Nanobody variants against a bacterial HPt domain-containing protein

The target was a bacterial HPt (histidine phosphotransfer) domain-containing protein, and the sequence used may represent a single domain of it.

Target sequence: MTDELPKKHLFTTMNYLLDLNHLRALEEISPGGETYKFMSELCILFLKDAPSAIQDLSKALVKGDIKAITQQSYRLKSMSSSLGATYMSDLCLQIERAMSEIDKDMALARTLGEQLKDAFLVTRDQVQAYVAQLPKPK

Starting nanobody (VHH) sequence: EVQLVESGGGLVQPGGSLRLSCTASGMIPSAALMGWYRQAPGNQRELAATIMDGVGGIYADSVKGRFTISRDKNTVYLQMNSLKPEDTAVYYCHLRFLLSVERLRDYWGQGTQVTVSS

Backbone model:
């Protein structure tokens, strides 16, 4: 069984943490071609709102409040997928699935919630690095 | 083809409020931008506010704190408070997304007049 360990490089690759192709697509839809302004504002909104959503989800997981867990994991999934934060989005989807089963797997949901906190920290670093590399307007 | 149905607008006194809405017919991607551009007589069309599903609104500096954009799936709302004569313009609902890597799609509403005058 030890030779079947998860492939860590999938979870640590830059594209799985933050999908660069998705970000490039967002750059192409930038209003007025102001890519730096648009992309930096999107990233700032994500970095500001995601901690609040994670906190609300964590509180719901402690309480075992199925409805609140579903609501907050959906909110955070939407936030993450819109920016291309694929790892975070995938964790949120797994929480939603754990809550949609007849036999709710609360232990799994709580484990995934802890992983989501760690996923945000590494995703945040990638988001900040992405913004730092954007060409600034003259 | 996507069509945009706009509502709201009108004449209001300075300091007043209006709410615009816009609904896109058909299927749109979640990564689409929906919002409003505005055009005053003699001026270029400029962004007022836009929003992507799951992400907060992005605003022109001239409207920050006074306008609030929100979105519920295919419908976007613009709450305009503390309106000033400078806000007088035709407001166009705007939808933008990539259909494919090289196919940018822009859709525009017919425009809704907002007039702020005493």
């Amino acid at each position: 069984m030890t030779d079947e360990l998860p492939k860590k490089h999938l979870f640590t690759t830059m594209n799985y943490l933050l999908d660069l192709n998705h970000l490039r697509a967002l750059e192409e839809i930038s209003p007025g071609g102001e890519t730096y302004k648009f992309m930096s504002e999107l990233c700032i909104l994500f970095l500001k709102d995601a901690p609040s959503a994670i906190q609300d989800l964590s509180k719901a997981l402690v309480k075992g409040d199925i409805k609140a867990i579903t609501q907050q994991s959906y909110r955070l999934k939407s936030m993450s997928s819109s920016l291309g934060a694929t790892y975070m989005s995938d964790l949120c989807l797994q929480i939603e699935r754990a809550m949609s089963e007849i036999d709710k797997d609360m232990a799994l949901a709580r484990t995934l919630g802890e992983q989501l906190k760690d996923a945000f920290l590494v995703t945040r670093d990638q988001v900040q690095a992405y913004v730092a590399q954007l060409p600034k307007p003259k | 083809e996507v069509q945009l149905v706009e509502s709201g607008g009108g004449l209001v006194q300075p300091g007043g409020s209006l709410r615009l809405s816009c609904t896109a017919s058909g299927m749109i991607p979640s990564a689409a931008l929906m919002g409003w551009y505005r055009q005053a007589p003699g001026n270029q069309r400029e962004l007022a506010a836009t929003i992507m599903d799951g992400v907060g609104g992005i605003y022109a500096d001239s409207v920050k704190g006074r306008f609030t954009i929100s979105r519920d799936k295919n419908t976007v709302y613009l709450q305009m408070n503390s309106l000033k004569p400078e806000d007088t313009a035709v407001y166009y609902c705007h939808l933008r997304f990539l259909l494919s890597v090289e196919r940018l799609r822009d859709y525009w509403g017919q425009g809704t007049q907002v007039t702020v005058s005493s």

The site was mostly helical. It took in target H22, A25, L26, E28 and I29, the loop residues S30 and P31, a stretch from F38 to D49, and another from Y74 to L83. Numbering ran sequentially along each chain, without an antibody scheme. All structures were predicted, and the binding outcomes were computed from their interfaces, with nothing measured.

In the starting nanobody, L33 of CDR1 lay against target I29, P31 and F38. CDR2 contributed M52, V55 and I58, plus a backbone hydrogen bond from D53 to target S82, and CDR3 contributed R96, L98 and L104. Each change was made in the template, meaning the best nanobody so far, beginning with this one.

M52→Y in CDR2 was predicted to weaken binding. The methionine had rested against target L26 and S82, and the tyrosine variant could not be placed reliably on the target. A rigid aromatic ring may fit poorly where a flexible chain can adapt.

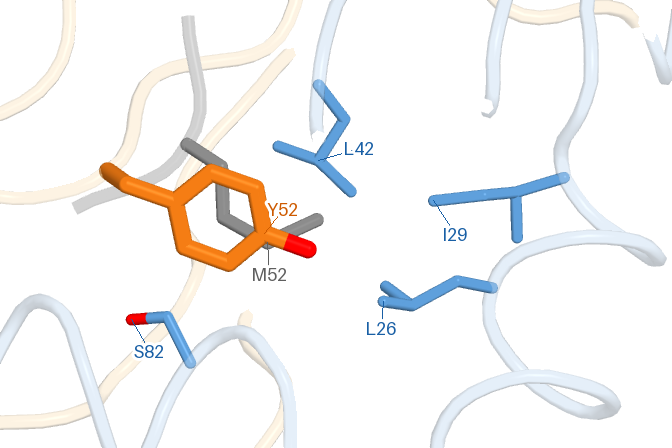
M52→Y is shown with target L26, I29, L42 and S82, with the old side chain gray, the new one orange and the target residues blue. Here and below, any dashes link polar atoms that lie close in one sampled model; some don't hold up in repeat predictions, and the text doesn't count them.

With I58→V, also in CDR2, computed binding went down. Isoleucine had packed against target F38, E41 and L42, while the variant had no dependable binding mode. Valine keeps the branching but is one carbon shorter, which suggested that reach mattered here.

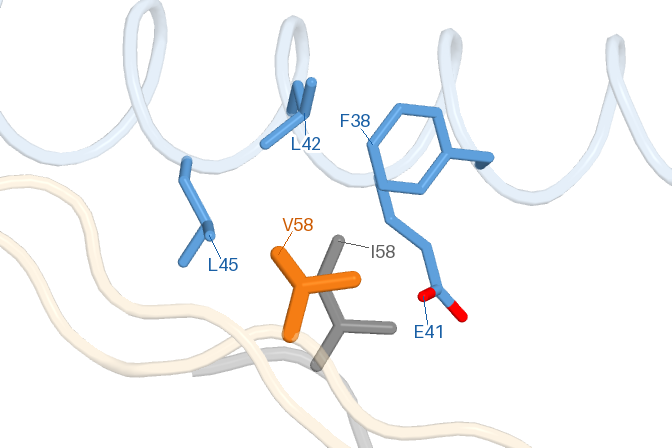
I58→V is shown beside target F38, E41, L42 and L45.

I58→H/L98→W was less likely to bind, by the model. It put a polar ring at the position facing target F38 and L42, and a bulky ring where leucine had met target A25 and E28. The complex was uncertain, and the loss could not be assigned to either change.

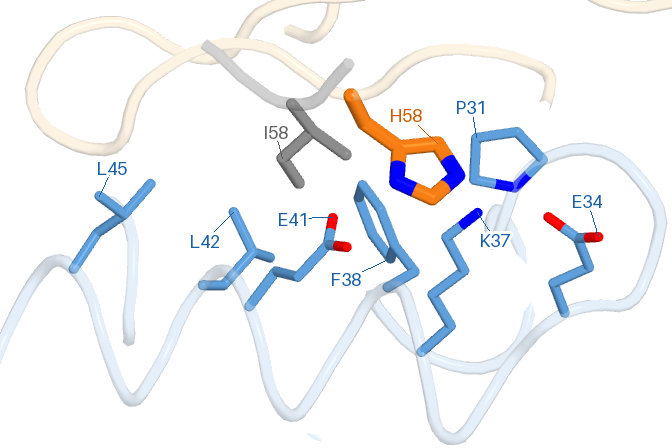
I58→H is shown among target residues including F38, E41, L42 and L45.

I58→R was predicted to be deleterious. Arginine could in principle pair with target E41, but no trustworthy structure emerged to support that. The cost of placing a charge against target F38 and L42 probably outweighed any attraction.

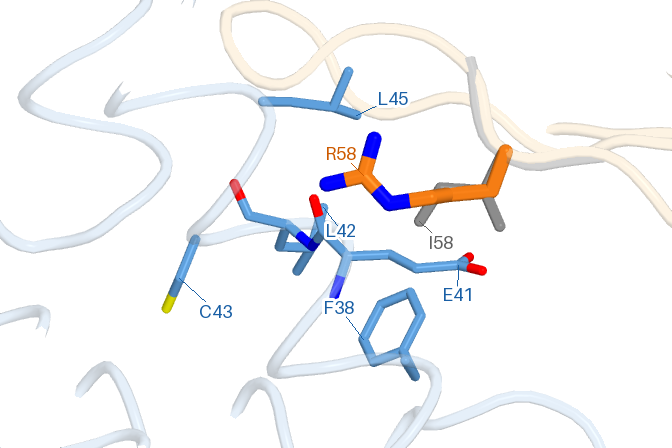
I58→R, laid onto the template's pose, is shown near target F38, E41, L42 and L45.

Computed binding fell with M52→Y/L99→G, and the nanobody's placement was unresolved. Its L99, in CDR3, had made no consistent contact with the target. The tyrosine had already been unfavorable alone, and a glycine in the other loop did not rescue it.

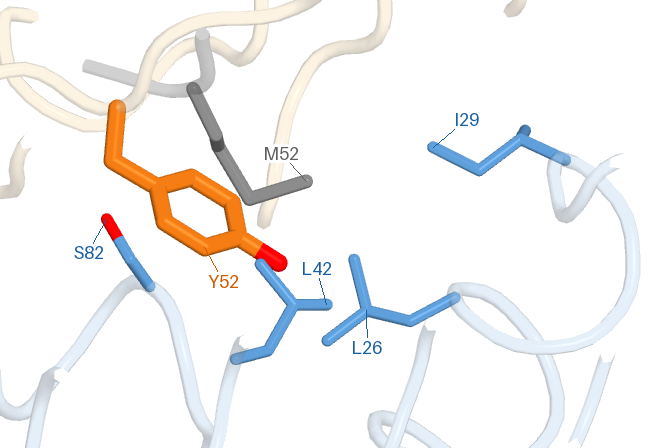
The M52→Y change of this pair is shown with target L26, I29, L42 and S82.

G56→T/V101→I, spanning CDR2 and CDR3, was predicted to weaken binding. Nanobody G56 had only grazed target L45, V101 had no steady partner, and the variant gave no reliable complex, so contacts explained little. Threonine might have crowded the site or strained a backbone shape suited to glycine, but that change was not isolated.

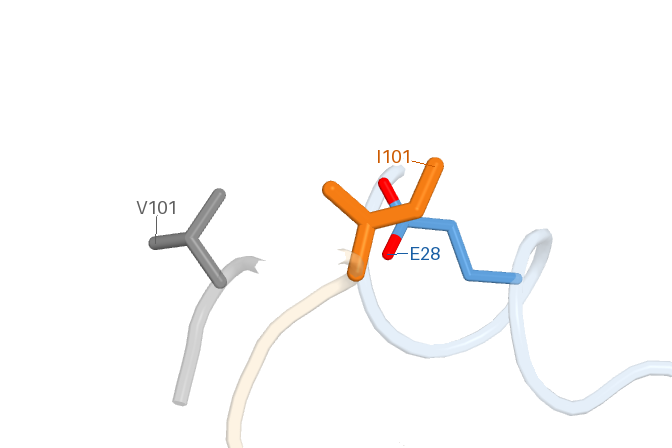
V101→I is shown near target E28, with the variant laid onto the template's pose.

The model rated I58→K/L104→R less likely to bind. Both changes replaced a hydrophobic contact with a positive charge, the first beside target F38, E41 and L42 and the second beside target I29. Either could have been costly, and no convincing arrangement was found.

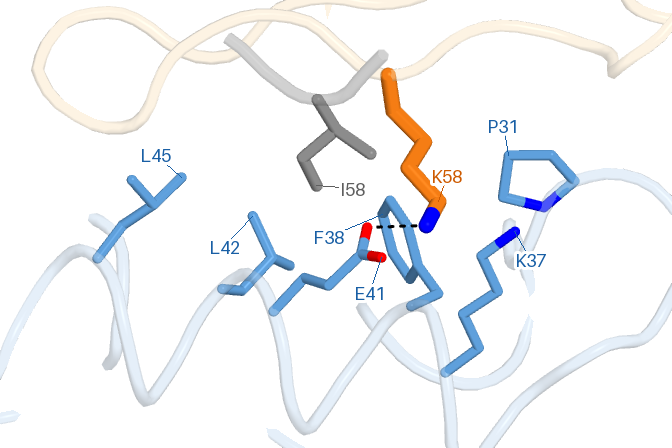
I58→K is shown with target residues including K37, F38, E41 and L42.

I58→E was predicted to be deleterious and left the binding mode uncertain. A carboxylate would be poorly solvated against target F38 and L42 and might be repelled by target E41. With both charges disfavored, the position appeared to need nonpolar packing. The starting nanobody remained the template.

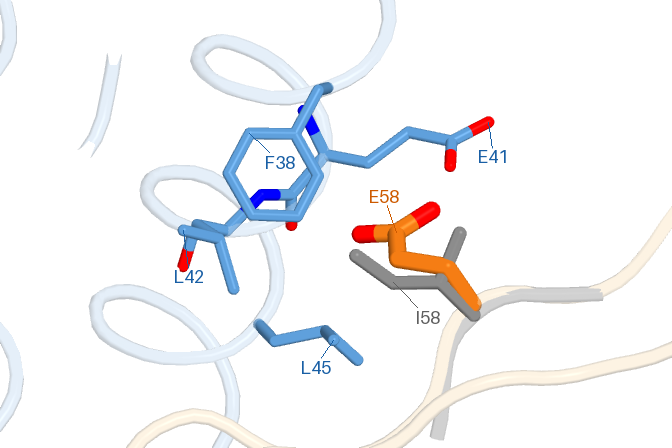
I58→E, overlaid on the template's pose, is shown with target F38, E41, L42 and L45.

A31→I in CDR1 was predicted to strengthen binding. Alanine had only brushed target H22 and I29, whereas isoleucine packed against H22. The larger side chain probably filled space that a methyl group left open along this helix. This variant became the template.

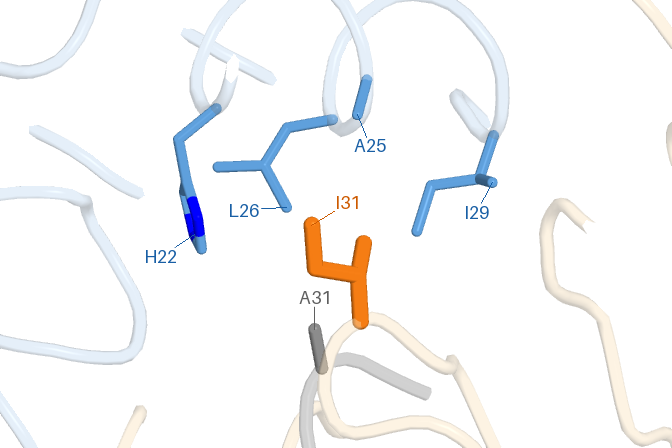
A31→I is shown beside target H22, A25, L26 and I29.

With L33→T/G56→N, computed binding went down sharply. Nanobody L33 had covered target I29, P31 and F38, while G56 had scarcely reached target L45, and the variant could not be positioned with confidence. Loss of the leucine's hydrophobic packing was a plausible cause, although replacing the glycine may also have contributed.

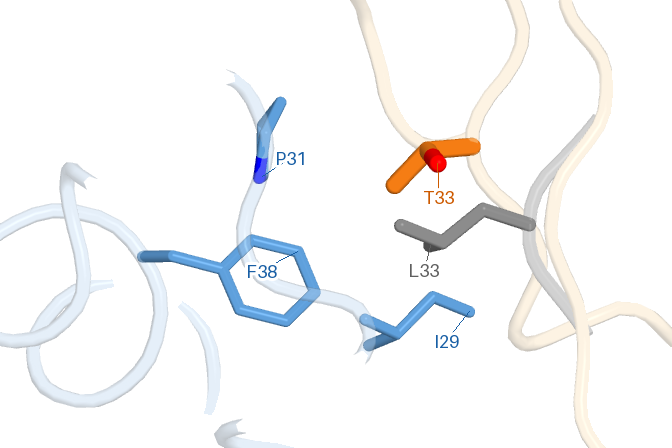
L33→T is shown with target I29, P31 and F38.

V55→I in CDR2 made the nanobody far more likely to bind, by the model. In the template, valine packed against target L45, while isoleucine reached target L42, L45, M79, S82 and L83. One added carbon appeared to fill a largely hydrophobic recess between helices. A hydrogen bond from nanobody R96 to the backbone of target I29 was lost despite the overall gain. The change was carried forward with A31→I.

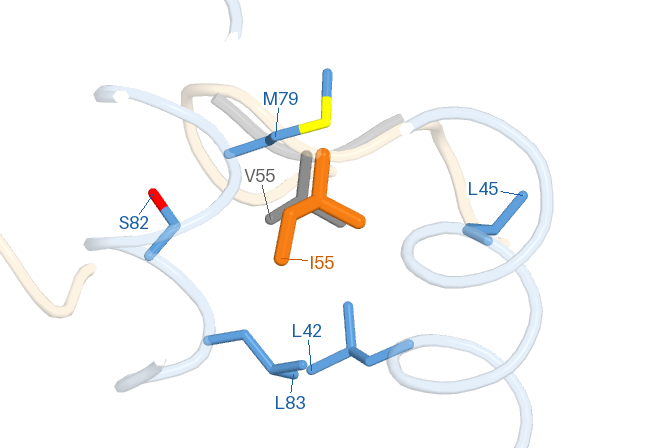
V55→I is shown among target L42, L45, M79, S82 and L83.

M52→N was predicted to be strongly deleterious. Methionine lay against target L26 and L42 in this template, and the asparagine variant had no reliable placement. A short polar amide is a poor partner for leucines. Together with the tyrosine result, this pointed to a need for a flexible, nonpolar chain.

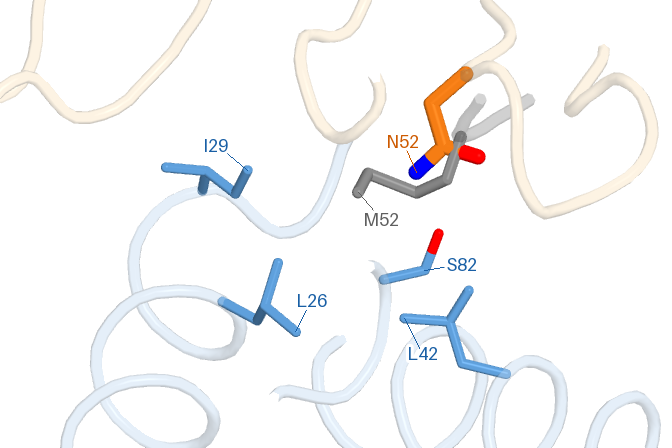
M52→N is shown with target L26, I29, L42 and S82.

R96→F in CDR3 was predicted to weaken binding greatly. Arginine had lain along target I29 and donated a hydrogen bond to the backbone of target S30. Phenylalanine cannot supply that bond, which may explain the loss, though the new complex was too uncertain to interpret.

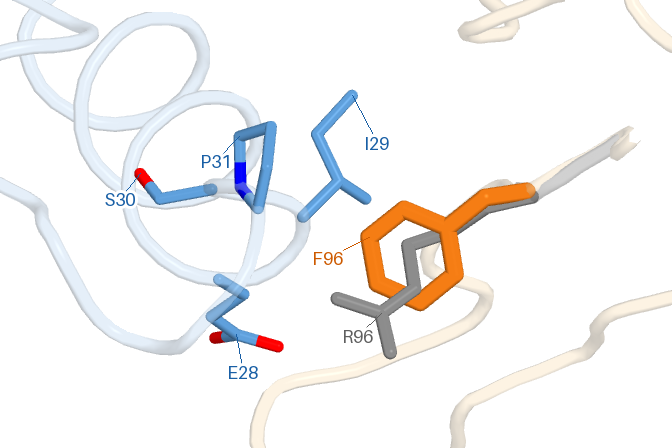
R96→F, laid onto the template's pose, is shown with target E28, I29, S30 and P31.

Computed binding dropped steeply with R96→H/L98→T. Histidine still met target I29 but lacked the hydrogen bond to the S30 backbone. Threonine only skimmed target A25, where leucine had covered A25, E28 and I29, and nanobody L104 also lost its packing against target I29. CDR3 seemed to have loosened broadly, with the share of each change unknown.

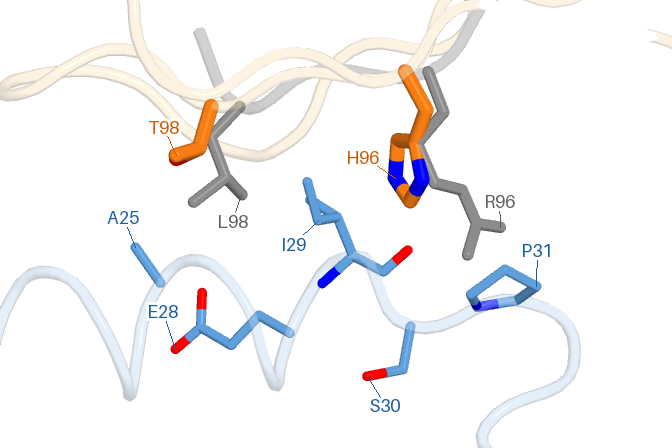
R96→H/L98→T is shown beside target A25, E28, I29, S30 and P31.

V101→N/L104→V, both in CDR3, was predicted to be beneficial. Position 101 had no steady target contact before or after. At 104, packing against target I29 gave way to light contact with E28 and I29, while the hydrogen bond from nanobody R96 moved from the backbone of target S30 to that of I29. These contacts did not clearly explain the gain, though the loop may have settled more comfortably. Both changes entered the template, with neither credited alone.

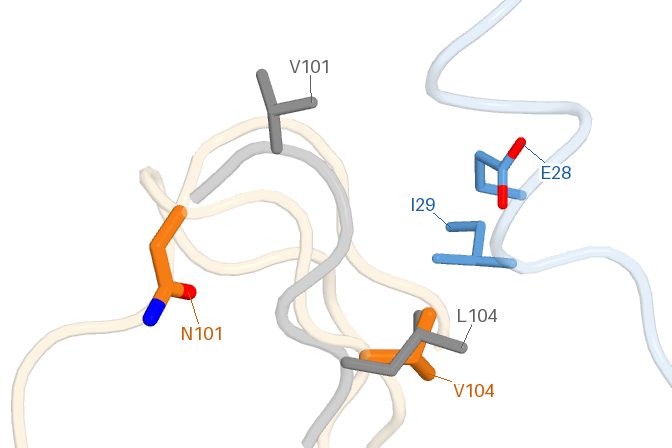
V101→N/L104→V is shown with target E28 and I29.

I31→N was less likely to bind, by the model. In this template the isoleucine packed against target H22, A25, L26 and I29, and asparagine made only glancing contact with the same residues. As with the earlier alanine, the side chain probably offered too little nonpolar surface.

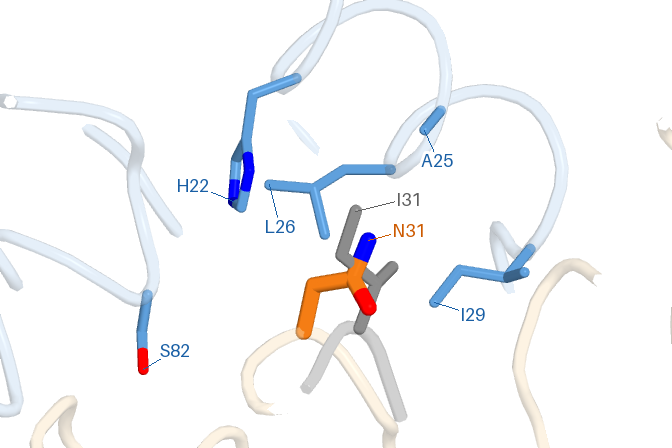
I31→N is shown with target H22, A25, L26, I29 and S82.

A32→N in CDR1 was predicted to be neutral. Both side chains just brushed target I29, consistent with a position at the margin of the interface. The template kept its alanine.

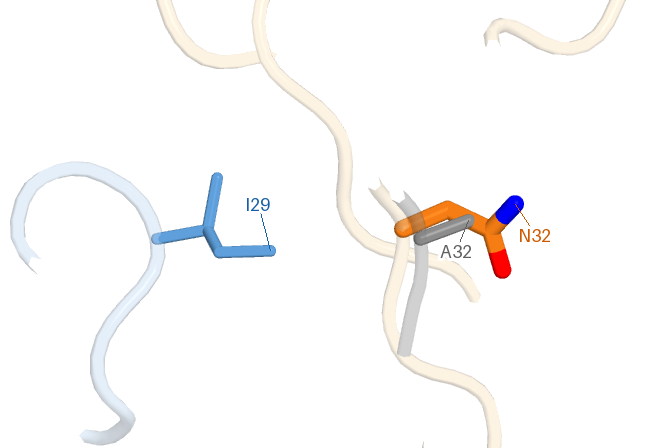
A32→N is shown beside target I29.

The best design overall carried A31→I/V55→I/V101→N/L104→V. By the model it was far more likely to bind than the starting nanobody, and its interface was predicted with confidence.

Final sequence: EVQLVESGGGLVQPGGSLRLSCTASGMIPSIALMGWYRQAPGNQRELAATIMDGIGGIYADSVKGRFTISRDKNTVYLQMNSLKPEDTAVYYCHLRFLLSNERVRDYWGQGTQVTVSS

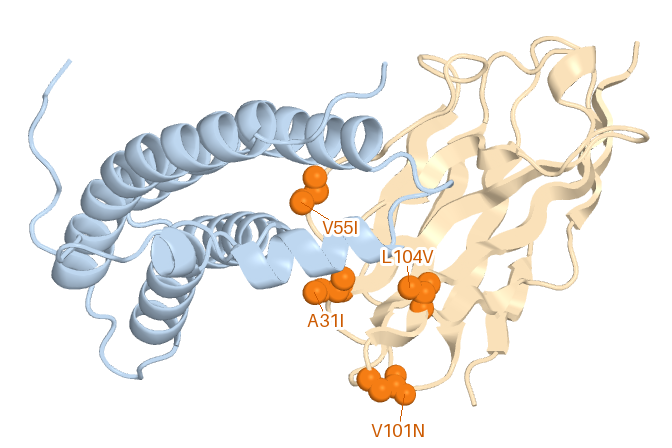
The whole final complex is shown with the target pale blue, the nanobody pale orange and the side chains that differ from the start as orange spheres.

The predictions favored a binder that covered this target's helices with well-sized hydrophobic side chains. Isoleucine was preferred at nanobody position 31, against target H22, A25, L26 and I29; at 55, against target L42, L45, M79, S82 and L83; and at 58, against target F38, E41 and L42. Flexible methionine suited position 52, next to target L26 and L42. Nanobody L33 and L98 extended the packing, although they were only changed in pairs.

Polar contacts accompanied this core. The predictions favored arginine at nanobody position 96, hydrogen bonded to the target backbone at I29 or S30. The final model also held a backbone hydrogen bond from nanobody D53 to target S82 and a salt bridge from framework K64 to target E41, though neither nanobody position was varied. Asparagine was tolerated at 32, and N101 with V104 was favored as a pair. The predictions argued against charge or a shorter chain at 58, tyrosine or asparagine at 52, a small or polar residue at 31, valine at 55, and an aromatic ring in place of R96.